Antibody variants against a bacterial peptidyl-prolyl cis-trans isomerase

The target was a bacterial peptidyl-prolyl cis-trans isomerase: MKRMKQLFLTLSFFFFVTGLSAEELLIQDTKQGLGKEAIRGTTVVVHYTGKLTNGKVFDSSVDRGEPFSFQLGQGQVIQGWERGIMGMKEGGKRKLTIPPKYGYGDRAVGPIPANSTLVFDVELIKVK

The starting antibody Fv, numbered sequentially along each chain, was: VH: EVQLVESGAEVKKPGSSVKVSCKASGDTFSTSFISWVRQAPGQGLEWMGGIVGANGAANYAQKFQGRVTITADESTSTAYMELSSLRSEDTAVYYCARKRLIVRGTKVISTPMDVWGQGTTVTVSS VL: QSALTQPASVSGSLGQSVTISCTGSSSNNIGNTKVSWYQQHPGKAPNLMIYDSNRPSGVSNRFSGSKSGNTASLTISGLQAEDEADYYCSSYLDDNTIVFGGGTKLTVL

This is the structural model for those sequences.
């Protein structure tokens, strides 16, 4: 009887580890791009949709029908974007899960509450 | 349509404090920066500070640092400005004014003060 | 001393045009910021007239804004009696710090 009880307790510890990933910047390629690479100093043109963890969309360039441009490595966007878009190639798509420390931290900003984890779908349209 | 309604006129003695309220009607208080601007008799407009409606983050003009406290109550869509250690030079009309905060591509885009309260007259006399 | 410099007064005749200037300083440079203009009639709250070169809904097309270097300008064409008011320019030092000009009294002759 002793060995079966110990095995179940050991298996219970594995659920503990899955909670730690929410504190990191998660970068998930959903489509590999084949064109020019987004590197520090380049101007990138993206389509994106930004959501809260409850699925509520707070901003979308796709919904506006107008891509968004910015220069990488210049602090023009949140750190989750700087880090998460670096290395994408044209035509690529990523899902970014951005914890507060790589987002807006404890600031509420427009429709985004304080201490929000942000989820972005990003498509790299062009590198200039 | 957004409106800002301020509390009524106040007469105060030197050394006291005054607290002016600014209630927003409409659906945008959380996404707004509420500024406080004063105007002494015969003088120009002077920015005192402001607050983000949703998170209560306040910013103050250097001149008023330490004497002014700006707060917000999102549940009532109301911002407050409290000025302490009043002097005769603090006699003025106190306005609240709204700026919208817009997020585009994670950038915060500021807009002008497009909605103003009616003003609150504060008179400081002995 | 105001952070932005405006003339204390300007005047113009009915139907004419006037321009009100707003100049930054080295510490309050407006070359790379957006400037707003507010009209204030006596006893009334200020009213937004211009943001950068854009006119809010309901503002007459007689009002226009421009900027060259560190100087912004408000131009009022076809002056009418109701244009007689105080005019303030405003800008920002960062996203949450706002400055005003000293104001300009417009007299319509």
């Amino acid at each position: 009887m002793k060995r079966m009880k110990q095995l179940f307790l050991t298996l219970s510890f594995f659920f503990f580890v899955t909670g730690l990933s929410a504190e990191e910047l998660l970068i998930q390629d959903t489509k590999q791009g084949l064109g020019k690479e987004a590197i520090r100093g380049t101007t990138v043109v993206v389509h994106y949709t930004g959501k809260l963890t409850n699925g509520k969309v707070f901003d979308s360039s796709v919904d506006r029908g107008e891509p968004f441009s910015f220069q990488l490595g210049q602090g023009q966007v949140i750190q989750g974007w700087e880090r998460g878009i670096m290395g994408m190639k044209e035509g690529g798509k990523r899902k970014l899960t951005i914890p507060p420390k790589y987002g807006y931290g404890d600031r509420a900003v427009g429709p985004i509450p304080a201490n929000s984890t942000l989820v972005f779908d990003v498509e790299l349209i062009k590198v200039k | 349509e957004v409106q800002l309604v301020e509390s009524g006129a106040e007469v105060k003695k030197p050394g006291s404090s005054v607290k002016v309220s600014c209630k927003a009607s409409g659906d945008t208080f959380s996404t707004s920066f509420i500024s406080w601007v004063r105007q002494a008799p015969g003088q120009g407009l002077e920015w005192m500070g402001g607050i983000v409606g949703a998170n209560g983050a306040a910013n103050y003009a250097q001149k008023f640092q330490g004497r002014v406290t700006i707060t917000a109550d999102e549940s009532t869509s109301t911002a407050y400005m409290e000025l302490s250690s009043l002097r005769s030079e603090d006699t003025a009309v106190y306005y609240c004014a709204r700026k919208r905060l817009i997020v585009r591509g994670t950038k915060v885009i500021s807009t002008p003060m497009d909605v103003w309260g009616q003003g609150t007259t504060v008179t400081v006399s002995s | 001393q105001s952070a932005l410099t405006q003339p204390a007064s300007v005047s113009g005749s009915l139907g004419q045009s006037v321009t009100i200037s707003c100049t930054g300083s080295s510490s309050n440079n407006i070359g790379n910021t957006k400037v707003s203009w507010y009209q204030q009639h006596p006893g009334k709250a200020p009213n937004l007239m211009i943001y950068d070169s854009n006119r809010p809904s309901g503002v007459s097309n007689r009002f226009s804004g421009s900027k060259s270097g560190n100087t912004a300008s408000l131009t009022i064409s076809g002056l009418q009696a109701e244009d007689e008011a105080d005019y303030y320019c405003s800008s920002y030092l960062d996203d949450n710090t706002i400055v005003f000009g000293g104001g300009t009294k417009l007299t319509v002759l």

All structures here were modeled, so every effect on binding is a prediction rather than a measurement.

Heavy Gly105 to Phe, placed in CDR-H3 of the starting design, shifted predicted binding very unfavorably. The glycine backbone had hydrogen-bonded to target Tyr48 and Asp59, whereas the mutant could not be positioned reliably. So close an approach probably left no room for a ring.

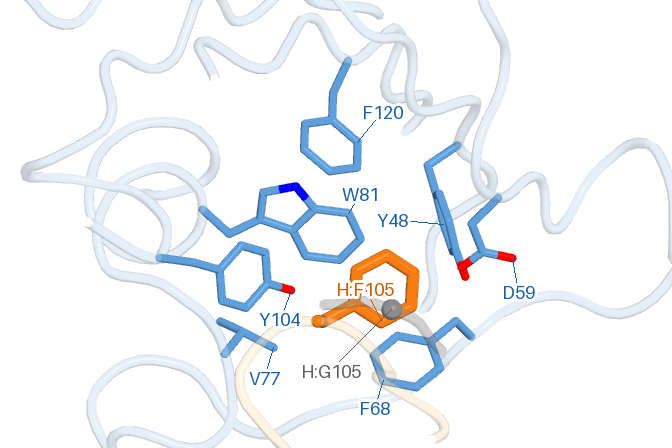
Heavy Gly105 to Phe on the earlier pose near target Tyr48 and Asp59, with the old side chain gray, the new one orange and target residues blue. Dashes in these pictures mark polar contacts in a single prediction; a bond that most other predictions lack is treated as absent in the text.

Heavy Ala54 to Leu, in CDR-H2, looked like a large upgrade in the model. Alanine had made no consistent contact, while leucine reached target Lys56 and Phe58. Burying that extra hydrocarbon presumably outweighed the loss of the hydrogen bond from heavy Gly105 to target Asp59. This candidate became the current lead.

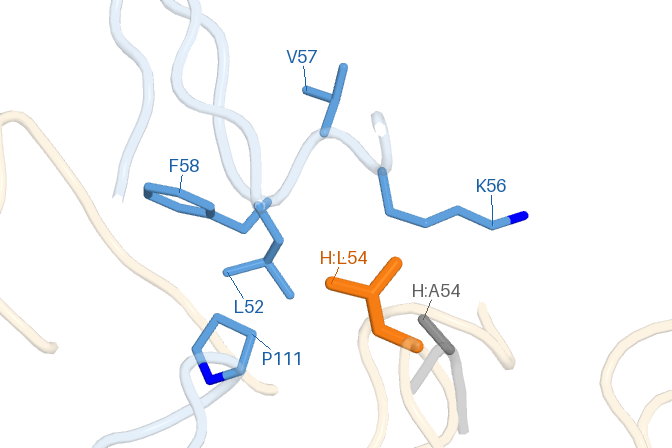
Heavy Ala54 to Leu on the new pose, beside target Lys56 and Phe58.

Following heavy Arg104 to Ser, in CDR-H3, the antibody was predicted to bind far more weakly than the current lead. Arginine had formed a salt bridge with target Asp59 and lain against target Arg64 despite their like charges. Short, neutral serine seemed unable to replace it, and no dependable pose emerged.

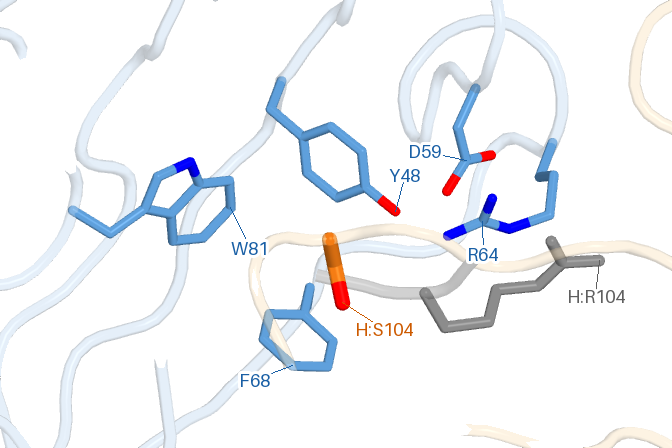
Heavy Arg104 to Ser, with target Asp59 and Arg64.

Heavy Lys107 to Arg, also in CDR-H3, was computed to bind on par with the current lead. Lysine had only grazed target Tyr104, while arginine hydrogen-bonded to the backbone of target Gln76. The new bond brought no evident benefit, and lysine stayed.

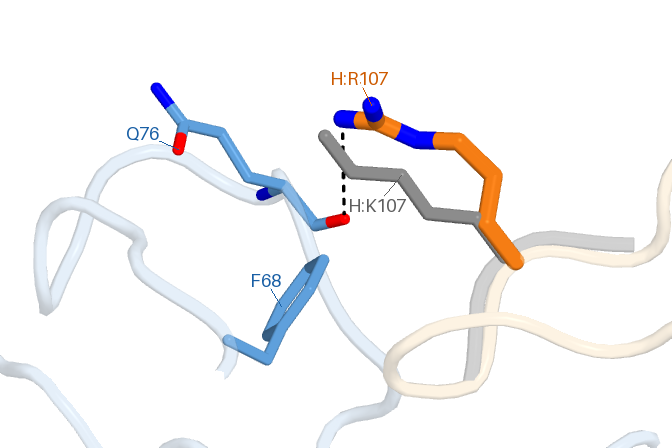
Heavy Lys107 to Arg, near target Phe68 and Gln76.

With heavy Arg104 to Val, the candidate ranked far below the current lead in predicted binding. The salt bridge disappeared and the antibody shifted, setting valine among target Tyr48, Phe68, Trp81 and Phe120. Those aromatics suit a hydrophobic side chain, but heavy Gly105 lost its bond to target Tyr48, and heavy Thr106 lost its hold on target Ile78. The new contacts apparently did not repay these losses.

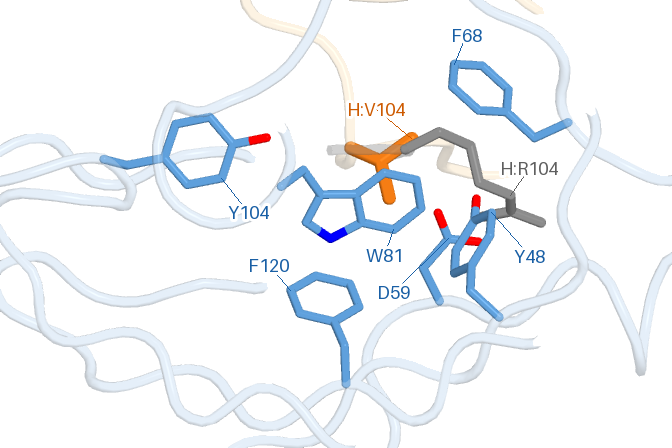
Heavy Arg104 to Val on the new pose, among target Tyr48, Phe68, Trp81 and Phe120.

Heavy Gly105 to Tyr, placed in the current lead, moved modeled binding sharply for the worse. The backbone bond to target Tyr48 gave way to an uncertain pose. As with phenylalanine, the likely cause was crowding, or a loop conformation that needed glycine's flexibility.

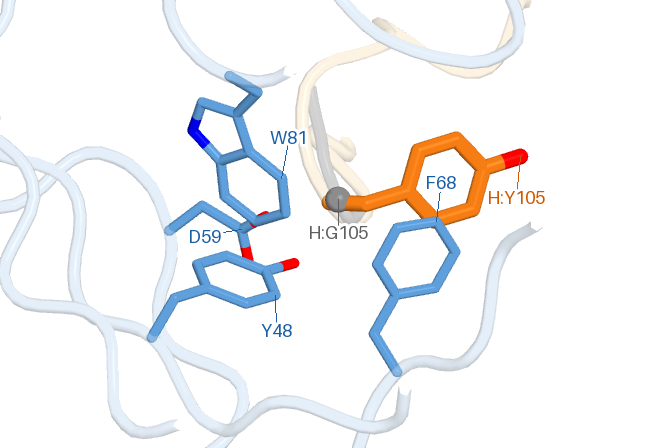
Heavy Gly105 to Tyr, with target Tyr48, Asp59, Phe68 and Trp81.

Heavy Asn55 to Leu, in CDR-H2, looked like a severe downgrade when modeled. Asparagine had rested against target Pro113, and with leucine the complex had no convincing arrangement. That contact does not explain the result, since leucine can also pack against proline.

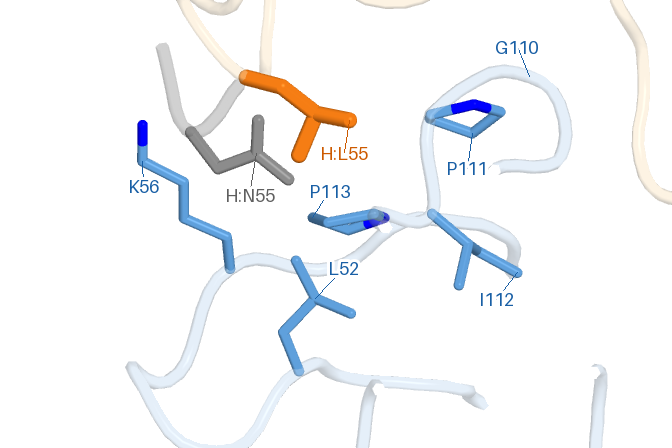
Heavy Asn55 to Leu, beside target Pro111, Ile112 and Pro113.

After light Asn96 to Tyr, in CDR-L3, the antibody was expected to bind more strongly. Asparagine had merely brushed target Ala108 and Gly110. Tyrosine packed against both and hydrogen-bonded to the backbone of target Val109 and Gly110, suggesting that its longer reach and hydroxyl suited this loop of small residues. Nearby, target Pro111 exchanged its contact with heavy Val103 for contacts with heavy Thr31 and Leu54. The mutation was carried forward.

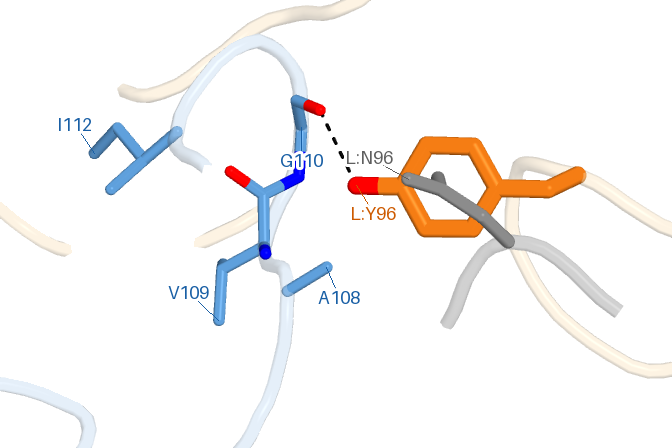
Light Asn96 to Tyr, with target Ala108, Val109 and Gly110.

Heavy Arg104 to Ala gave a predicted complex far looser than the current lead's. Arginine's contacts with target Asp59 and Arg64 were replaced by packing against target Tyr48, Phe68 and Trp81, much as with valine. The pose shifted again, and heavy Asn55 left target Pro113. Arginine may have helped hold the antibody in register.

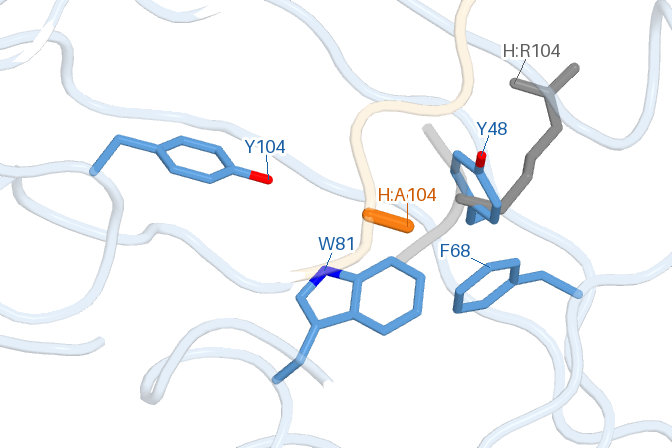
Heavy Arg104 to Ala on the new pose, near target Tyr48, Phe68 and Trp81.

With heavy Leu101 to Phe, in CDR-H3, predicted binding ranked above that of the current lead. Both side chains lay against target Gly110 and Pro111, but a flat aromatic face probably fitted the proline ring and glycine backbone better. Heavy Val52, Leu54 and Val103 picked up contacts with target Pro111, Phe58 and Asp59, respectively, while heavy Lys107 came away from target Gln76. This candidate took over as the current lead.

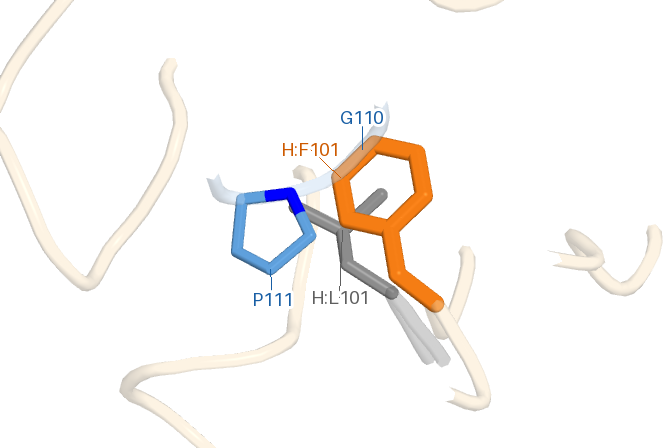
Heavy Leu101 to Phe, against target Gly110 and Pro111.

Heavy Arg104 to Tyr, introduced into the current lead, shifted computed binding very unfavorably. The new ring met target Phe68 instead of Arg64, and the displaced pose lost the bonds from heavy Gly105 and Thr106 to target Tyr48 and Ile78. Arginine had shown no salt bridge in this lead, so its value probably went beyond that one interaction.

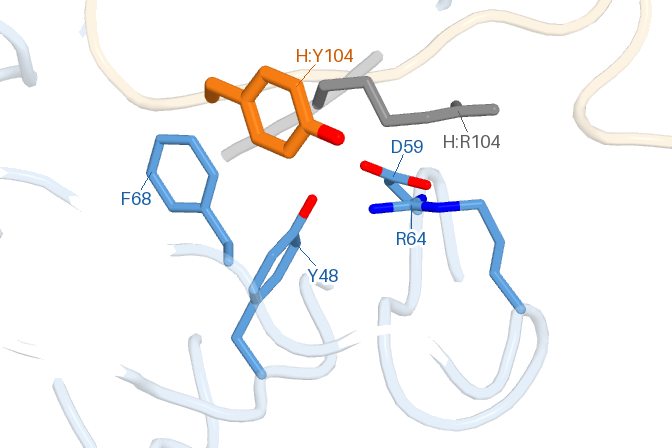
Heavy Arg104 to Tyr, with target Asp59, Arg64 and Phe68.

Heavy Phe101 to His looked like a large downgrade in the model. Histidine still touched target Gly110 and Pro111, and light Asp95 even gained a bond to the target Gly110 backbone, so the contacts alone do not account for the drop. Perhaps a polar ring was costlier to bury here than either leucine or phenylalanine.

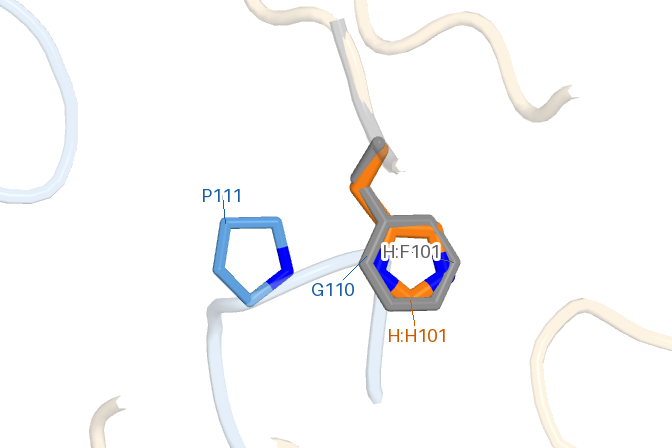
Heavy Phe101 to His, beside target Gly110 and Pro111.

Following heavy Thr106 to His, in CDR-H3, binding was predicted to be far weaker. Threonine had nestled against target Ile78 and Trp81, bonding to the Ile78 backbone and, through its own backbone, to target Tyr104. Histidine instead bonded to the backbone of target Gly75, and heavy Leu54, Asn55 and Arg104 all lost packing. The ring was probably too large for threonine's niche.

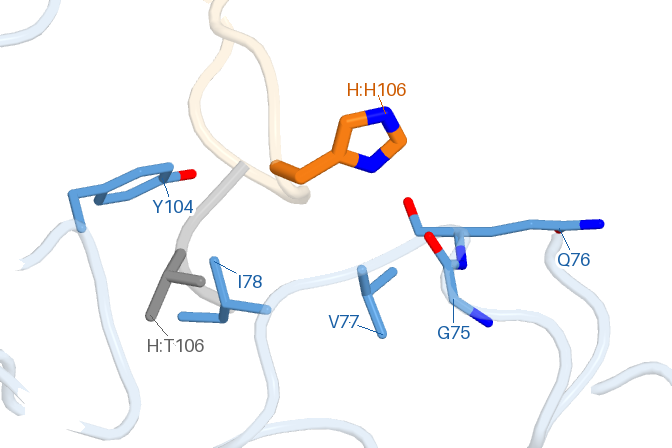
Heavy Thr106 to His on the new pose, near target Gly75, Ile78 and Tyr104.

Heavy Lys107 to Tyr was computed to bind far more loosely than the current lead. Lysine had only skimmed target Tyr104, and tyrosine found no lasting partner. The antibody moved, losing packing against target Phe58, Arg64 and Pro113 and bringing heavy Asp27 near the similarly charged target Asp63. Since arginine had been tolerated, positive charge or flexibility may have mattered here.

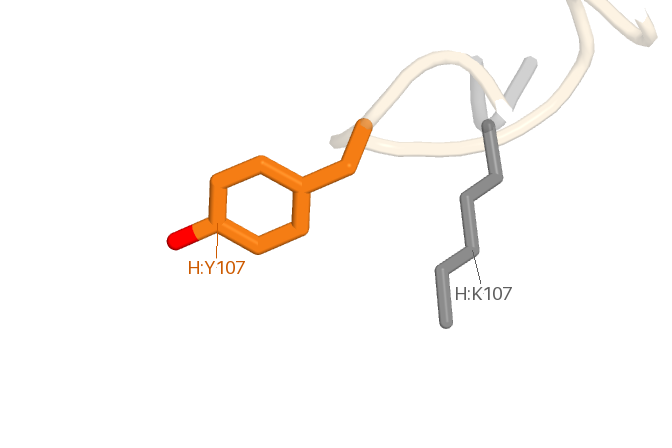
Heavy Lys107 to Tyr, with no target residue close enough to be drawn.

With heavy Leu54 to Asn, the candidate ranked below the current lead in predicted binding. Leucine had packed among target Leu52, Lys56, Phe58 and Pro111, with a backbone bond to target Lys56. Asparagine made only glancing contact with target Lys56 and Pro111, and heavy Val52 lost its contact with that proline. Together with the alanine comparison, this suggested a need for both size and hydrophobicity.

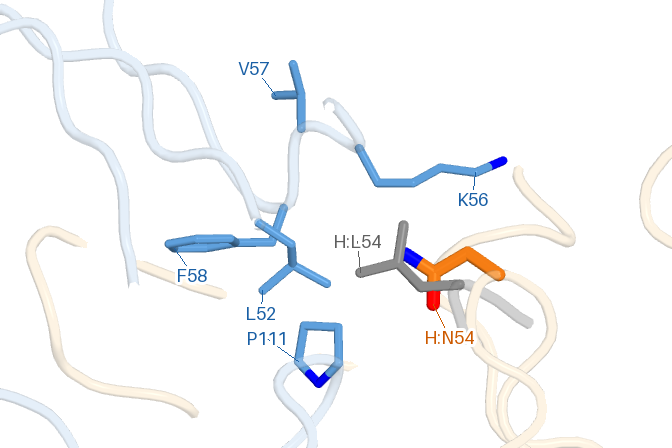
Heavy Leu54 to Asn, among target Leu52, Lys56, Phe58 and Pro111.

The best design of the series combined heavy Ala54 to Leu, light Asn96 to Tyr and heavy Leu101 to Phe. Its interface was modeled with confidence, and it was predicted to bind far better than the start.

Its sequence was: VH: EVQLVESGAEVKKPGSSVKVSCKASGDTFSTSFISWVRQAPGQGLEWMGGIVGLNGAANYAQKFQGRVTITADESTSTAYMELSSLRSEDTAVYYCARKRFIVRGTKVISTPMDVWGQGTTVTVSS VL: QSALTQPASVSGSLGQSVTISCTGSSSNNIGNTKVSWYQQHPGKAPNLMIYDSNRPSGVSNRFSGSKSGNTASLTISGLQAEDEADYYCSSYLDDYTIVFGGGTKLTVL

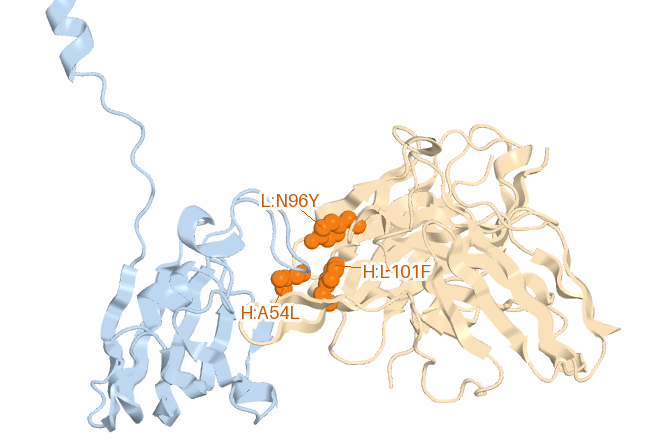
The whole final complex, with the target pale blue, the antibody pale orange and the side chains that differ from the start as orange spheres.

Against this target, the predictions favored keeping the center of CDR-H3 intact: arginine at heavy 104 alongside target Arg64, glycine at heavy 105 with its backbone on target Tyr48, and a compact, hydrogen-bonding threonine at heavy 106 against target Ile78 and Trp81. Heavy 107 accepted either lysine or arginine.

Around that center, they favored fuller packing, especially on the target loop from Ala108 to Pro113. That meant an aliphatic leucine at heavy 54 between target Phe58 and Pro111, a nonpolar aromatic at heavy 101 on target Gly110 and Pro111, and a tyrosine at light 96 able to reach the loop's backbone. Heavy Val52, Val103 and Val108 added packing, and heavy Glu74 formed a salt bridge with target Lys56, though none of these was varied.

The predictions disfavored the rings tried at heavy 105 to 107, the polar replacements at heavy 54 and 101, leucine in place of heavy Asn55, and every substitute tried for heavy Arg104, even those that found new contacts in the target's aromatic pocket.